# Reading nanobody substitutions against a Clostridium HNH protein

The target is an HNH domain-containing protein from Clostridium.

Target sequence: MSYKHCVNCGSTRLLQKHHVIHRSECGALIHCKKNLVYLCRKCHTEETYAVHQKNGHELDIKLKLEFQNWLESVFTEDRYTLDEIRKKLDISKDAARSLSKLMDIDRGAYCREDIIRTAMGGKIIDLEEIK

Starting nanobody, numbered sequentially like the target: EVQLVESGGGLVQPGGSLRLSCAASGRTFSGYAMGWFRQAPGKGRELVASISHFGLLTYYPDSVEGRFTISRDNAKRMVYLQMNSLRAEDTAVYYCAAFEGLAFSPESPYWGQGTQVTVSS

This is the structural model for those sequences.
């Protein structure tokens, strides 16, 4: 039995997939399962509080911070090879190669902070910025 | 895979309180969004609370909003449901659910075995 519901309002109707980190922010994550949530049509696009509307900033930040927290929970070491990054994000080899073009490599590996920042579309969420 | 065990159910008078607990075992608990569902006799399972992987998003339907509070402790692998101002219509078996993959998404969440809550004079 399916129990899908909107992550914001719990509705089971008219659910749409939403990329937390947009393609324009980091295209390598388009098929990353943790980068996808369900939002109903109202919370996704239609209401003024919808994530894509002008008053949707709070919902957008909460979703992005949830994703950032997940990244921090899976990237616990200082450095990772590209193949390790690919496996942790569960993305294709082509997506991982695409991600690597946005980061600096040092002796065959990428640093944790660069990985997380790049996966966040270049910007780390800071709770003090939300005020 | 995750295994879920609910506890804390029982008999309580209207207006009373109960705190349900859901203990999770298995691999990564923070990889799951969590929910509480209830099922009264002859009815389907109804979502009564949900919480995102790190607790930044919570949801309650109108029937319980203001009375029920979901929380989680990822270090202890626990999810809680504090139920206040209980009413006869809250009588049901309460199930803890874990959602793998897309947040609040999978077609078949992992379920606990349930704990009975009975609100009666």
């Amino acid at each position: 039995m399916s129990y899908k519901h909107c992550v914001n309002c719990g509705s089971t109707r008219l659910l749409q997939k939403h990329h937390v980190i947009h393609r324009s922010e980091c295209g390598a994550l388009i098929h990353c399962k943790k980068n996808l949530v369900y939002l109903c049509r109202k919370c996704h696009t239609e209401e003024t509080y919808a994530v894509h509307q002008k008053n949707g900033h709070e919902l957008d930040i909460k979703l992005k911070l949830e994703f950032q927290n997940w990244l921090e929970s899976v990237f616990t070491e200082d450095r990772y090879t590209l193949d390790e990054i690919r496996k942790k994000l569960d993305i294709s080899k082509d997506a991982a190669r695409s991600l690597s073009k946005l980061m600096d490599i040092d002796r065959g590996a990428y640093c944790r902070e660069d990985i997380i920042r790049t996966a966040m579309g270049g910007k780390i969420i800071d709770l003090e910025e939300i005020k | 895979e995750v295994q879920l065990v609910e506890s804390g159910g029982g008999l309580v008078q209207p207006g009373g309180s109960l705190r349900l607990s859901c203990a999770a075992s298995g691999r990564t608990f923070s990889g799951y969004a969590m929910g509480w569902f209830r099922q009264a006799p002859g009815k389907g399972r109804e979502l009564v609370a949900s919480i995102s992987h790190f607790g930044l998003l919570t949801y309650y339907p109108d029937s319980v909003e203001g009375r029920f509070t979901i929380s989680r402790d990822n270090a202890k692998r626990m999810v809680y449901l504090q139920m206040n101002s209980l009413r006869a219509e809250d009588t049901a078996v309460y199930y803890c659910a874990a959602f793998e993959g897309l947040a609040f998404s999978p077609e078949s969440p992992y379920w606990g075995q349930g704990t009975q809550v009975t609100v009666s004079s």

All structures and binding effects here are computed, and none has been measured.

## Step 1: L56V and E107Y

What follows from a valine in CDR2 and a tyrosine in CDR3?

Result: Computed binding goes down. V56 keeps leucine's contacts with target L65 and E66 and adds K62. Y107 meets target K33 but gives up the salt bridge to K4, while binder L57 and L102 each lose a contact. Either substitution could be responsible.

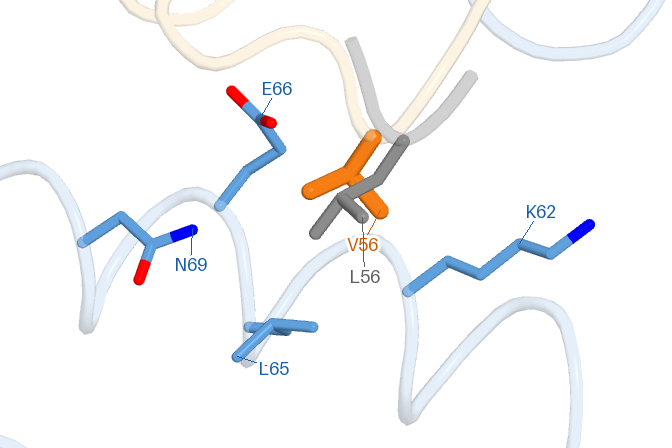
L56V beside target K62, L65, E66 and N69, with the old side chain gray, the new one orange and target residues blue. These views use one predicted model apiece and draw its polar contacts as dashes; the text counts only contacts that most of the models share.

## Step 2: F54K and G101E

How does the design respond to new charges in CDR2 and CDR3?

Result: The calculation strongly disfavors the pair and finds no reliable bound arrangement. F54 had rested against target E66, N69 and W70, whereas G101 only grazed K34. Losing the aromatic ring is a plausible cause, though this step cannot separate the two.

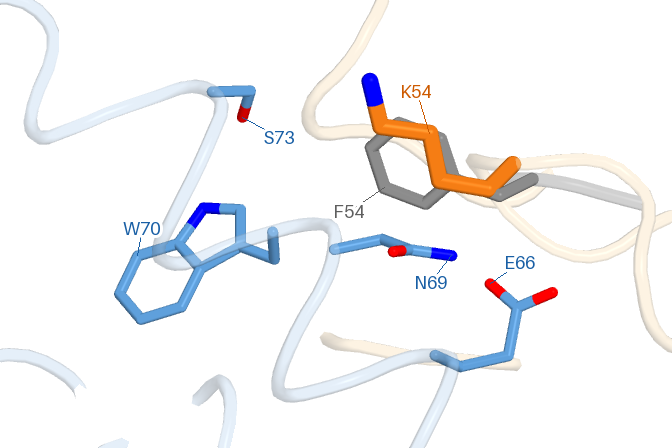
F54K with target E66, N69, W70 and S73.

## Step 3: F54N

What about asparagine alone at this CDR2 position?

Result: Computed binding falls sharply, again without a dependable pose. Neither polar replacement offers phenylalanine's broad nonpolar face, which suggests that the patch around target W70 needs one.

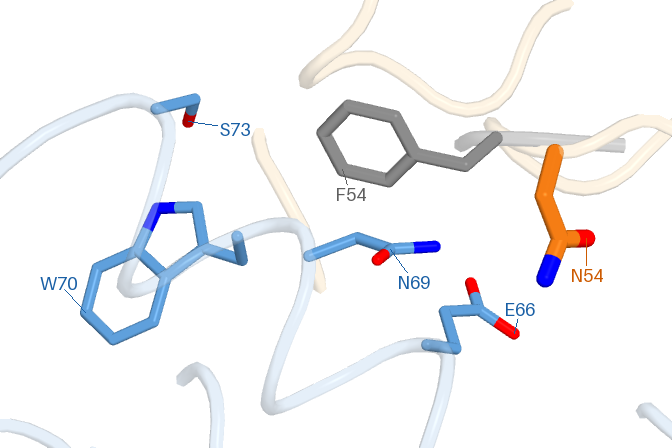
F54N with target E66, N69, W70 and S73.

## Step 4: L56T

Does threonine suit CDR2 position 56?

Result: The calculation disfavors it. T56 retains leucine's contacts and adds hydrogen bonds to target E66 and the K62 backbone, but binder G31 loses its bond to K34. The new bonds may not repay the loss of leucine's larger nonpolar surface beside target L65.

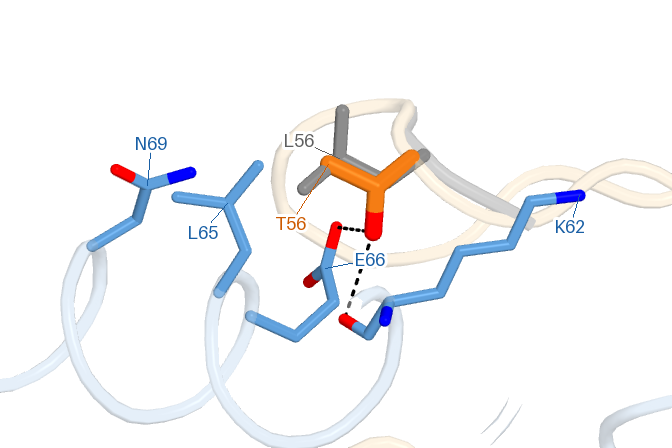
L56T with target K62, L65, E66 and N69.

## Step 5: Y59E

What happens when a CDR2 tyrosine becomes glutamate?

Result: Computed binding drops. Both side chains lie against target C9 and G10, although binder L102 now loses target Y38. A flat ring probably covers this uncharged spot better than a carboxylate, which is costly to remove from water.

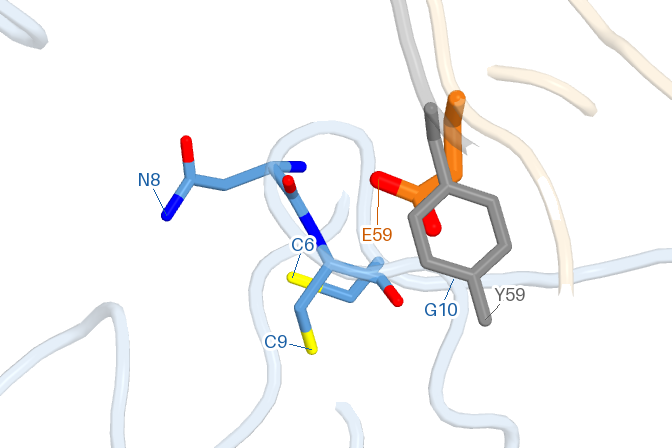
Y59E with target C6, N8, C9 and G10.

## Step 6: G31S and S52N

How do two modest enlargements, in CDR1 and CDR2, fare?

Result: Together they lower computed binding. S31 preserves the backbone hydrogen bond to target K34. N52 still touches target E66 but lacks serine's hydrogen bond to it, making that the likelier, though unproven, cost.

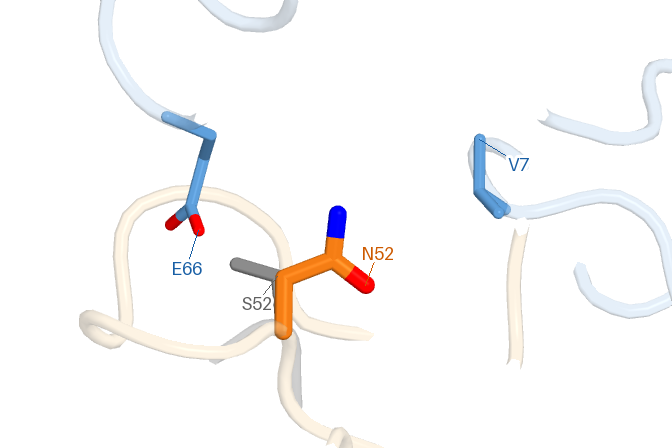
S52N with target V7 and E66.

## Step 7: F29L and S105G

What does trimming side chains in CDR1 and CDR3 do?

Result: Computed binding rises substantially, and this becomes the parent sequence. Position 29 has no lasting target contact before or after. S105 had leaned on target Y38; G105 only brushes Y38 and K4, and binder P106 now settles against Y38. Glycine may let the loop present proline to the ring, but F29L could also contribute.

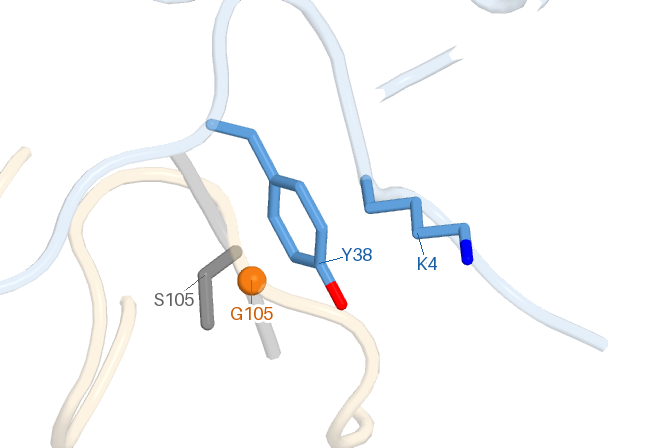
S105G with target K4 and Y38.

## Step 8: A103L and F104W

What comes of enlarging two neighboring hydrophobic residues in CDR3?

Result: The pair is disfavored by the calculation. L103 engages target V7 and V37, where alanine made only glancing contacts. W104 keeps V7 but loses phenylalanine's packing and backbone hydrogen bond with target H5, and binder L102 leaves L36. The added bulk may displace the loop.

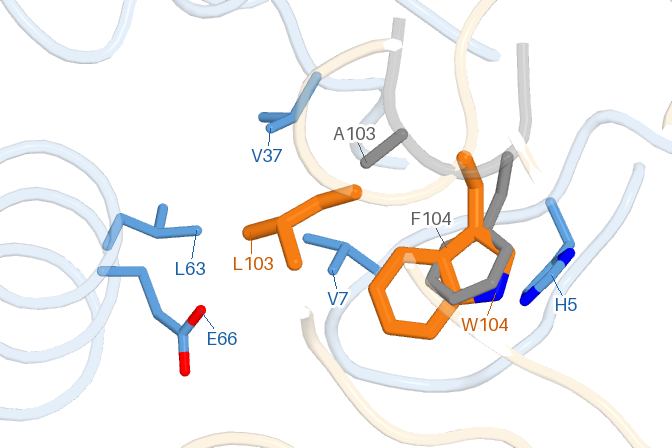
F104W and A103L with target H5, V7, V37, L63 and E66.

## Step 9: S108Y

How does tyrosine perform at CDR3 position 108?

Result: Computed binding declines. Serine had no persistent contact, and tyrosine reaches target S2. However, binder F104 loses target H5 and V7, including the backbone hydrogen bond, so a peripheral gain appears to cost a more important grip.

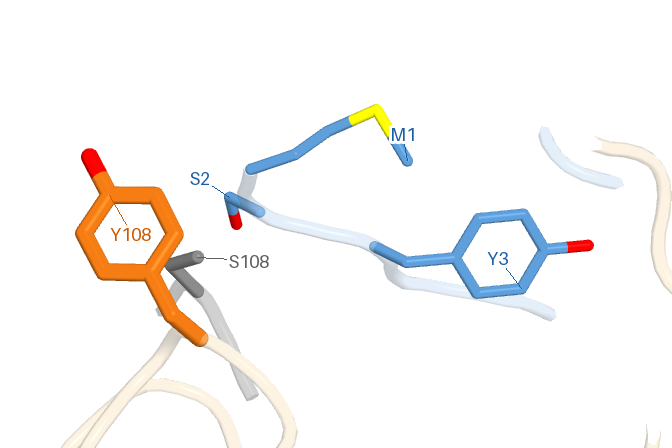
S108Y with target M1, S2 and Y3.

## Step 10: L102G

What if a CDR3 leucine loses its side chain entirely?

Result: The calculation favors this, giving a new parent sequence. Leucine's contacts with target L36 and Y38 give way to a backbone-to-backbone hydrogen bond with K33, and binder A103 gains contact with V37. Glycine probably lets the main chain approach more closely.

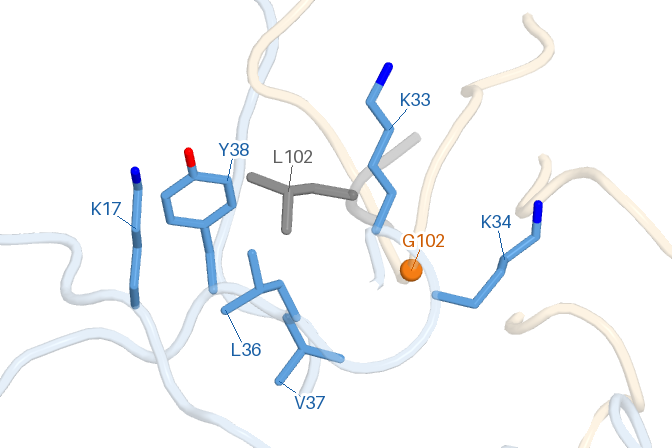
L102G with target K17, K33, K34, L36, V37 and Y38.

## Step 11: S108W

Is tryptophan a match for CDR3 position 108?

Result: Computed binding goes down steeply. Where serine just grazed target M1, W108 contacts Y3 and H5 and hydrogen-bonds to the Y3 backbone. Meanwhile, binder S50 and F104 lose their hydrogen bonds to H5, and A103 loses V37. As with tyrosine, a large ring here seems to disrupt existing interactions.

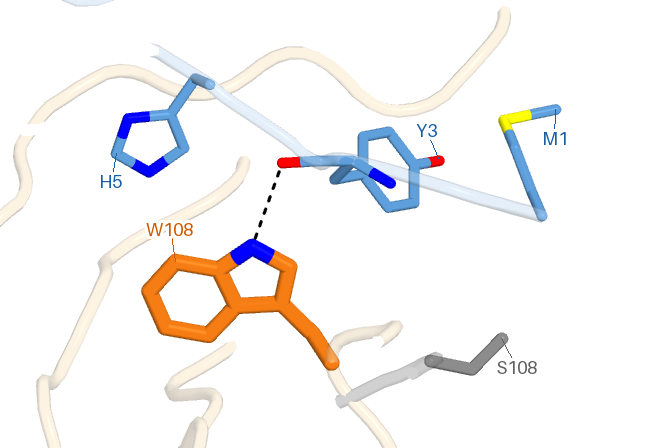
S108W with target M1, Y3 and H5.

## Step 12: G102V and E107G

What happens when CDR3 trades one glycine for another?

Result: The calculation disfavors this by a wide margin. V102 abandons the backbone bond to target K33 and sits against E66 and W70 in a shifted pose. Binder S50 and F104 lose their bonds to H5, and L57 loses V7. Position 107 has no stable contact either way, so suspicion falls on valine, although it is not tested alone.

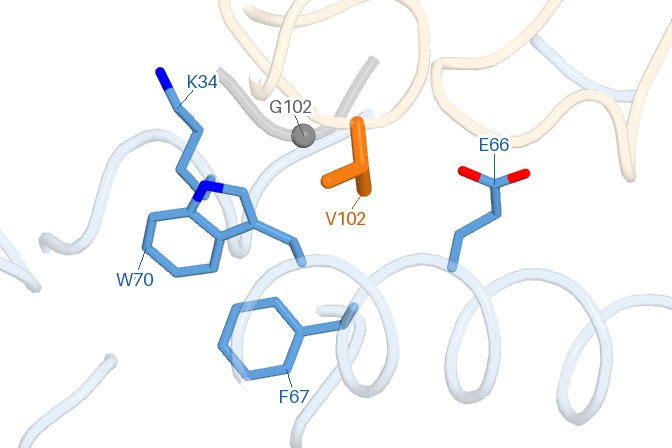
G102V with target K34, E66, F67 and W70, the old binder superimposed on the new pose.

## Step 13: S50A and L56G

How does paring back two CDR2 residues turn out?

Result: Computed binding is much lower. A50 cannot make serine's hydrogen bond to target H5. G56 keeps the backbone bond to target E66 but loses the packing against L65 and E66. Binder F37 gains H5, while L57 and P106 lose V7 and Y38. Both substitutions plausibly hurt.

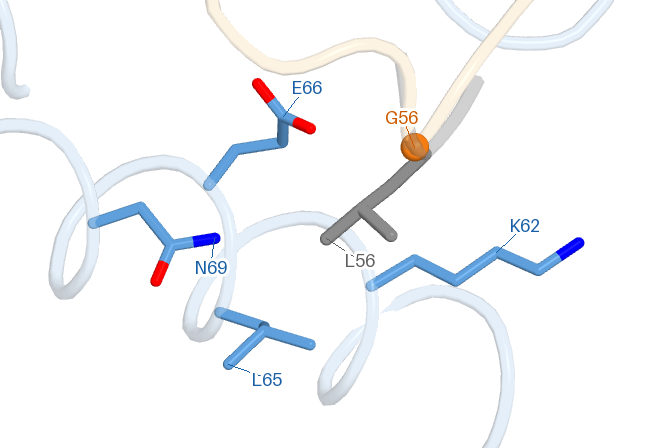
L56G with target K62, L65, E66 and N69.

## Step 14: S50Q and F104H

What do glutamine in CDR2 and histidine in CDR3 bring?

Result: A large fall in computed binding follows. Q50 bonds to the target C6 backbone instead of H5, and H104 moves from target H5 and V7 to K33 and L36. New contacts form, but binder G102 and P106 lose K33 and Y38. The pair appears to reposition CDR3 unfavorably.

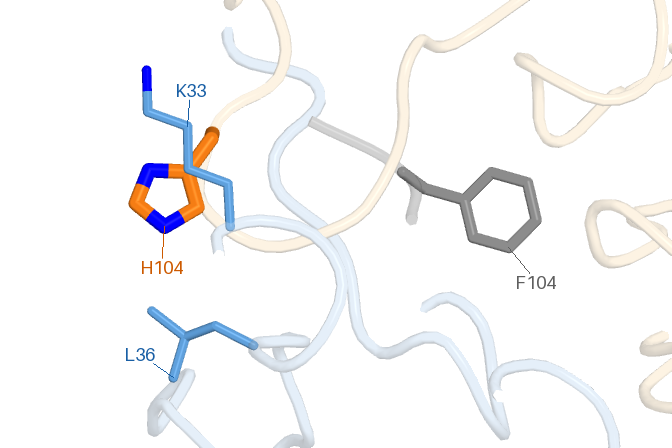
F104H with target K33 and L36, the old binder superimposed on the new pose.

## Step 15: S30Y

What is the effect of tyrosine at CDR1 position 30?

Result: It is disfavored in the calculation. Serine scarcely reached target S73, whereas tyrosine rests against it and hydrogen-bonds to its backbone. These contacts do not explain the decline.

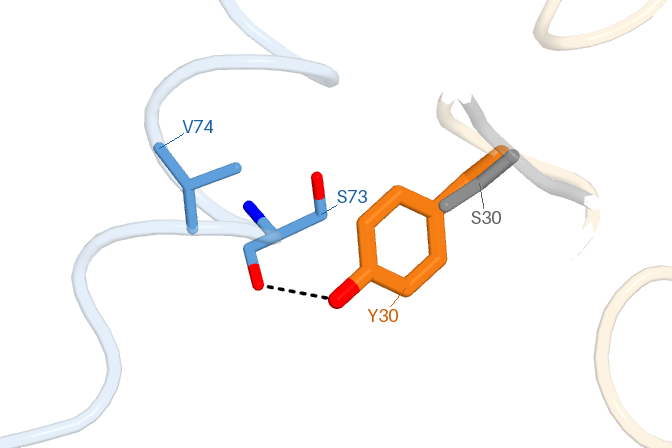
S30Y with target S73 and V74.

## Step 16: G31D and E107G

How does adding an acid in CDR1 while removing one from CDR3 play out?

Result: Computed binding goes up, and both substitutions are kept. G31 by now only skimmed target K34; D31 hydrogen-bonds to W70, plausibly through the indole NH. Position 107 has no lasting contact before or after. The new bond is an attractive explanation, but neither substitution is isolated.

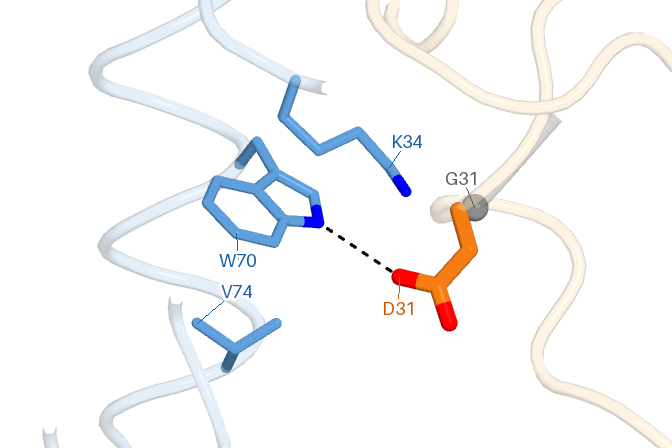
G31D with target K34, W70 and V74.

## The final design

The best design carries F29L, G31D, L102G, S105G and E107G. Its computed binding is far above that of the start, and its interface is confidently predicted.

Final sequence: EVQLVESGGGLVQPGGSLRLSCAASGRTLSDYAMGWFRQAPGKGRELVASISHFGLLTYYPDSVEGRFTISRDNAKRMVYLQMNSLRAEDTAVYYCAAFEGGAFGPGSPYWGQGTQVTVSS

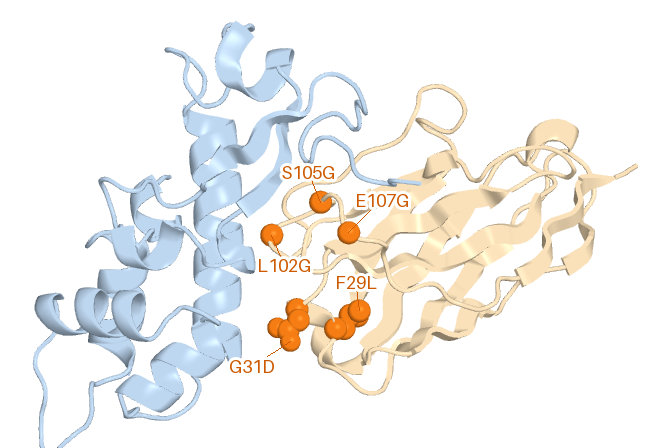
The final complex, with the target pale blue, the binder pale orange and side chains that differ from the start as orange spheres.

## What this target wants

The predictions favor a CDR2 that surrounds target E66 with hydrogen bonds from S52 and the backbone of residues 53 to 56. They favor large nonpolar or aromatic side chains nearby: F54 against target W70, L56 against L65, and Y59 over C9 and G10. Binder L57 covers target V7, K62 and L63, while small polar S50 bonds to H5 and CDR1's D31 bonds to W70.

In CDR3, the calculations prefer a close backbone fit. G102 bonds to target K33 and L36, A103 meets V7 and V37, F104 holds H5 and V7, and P106, following G105, rests on Y38. Binder F37, F99, P109 and W111 gather around target Y3, with L47 against H5.

The predictions argue against polar replacements at binder position 54, smaller residues at 56, glutamate at 59, tyrosine at 30 and large rings at 108. Added contacts repeatedly accompany lower computed binding when the hydrogen bonds to target H5 are lost.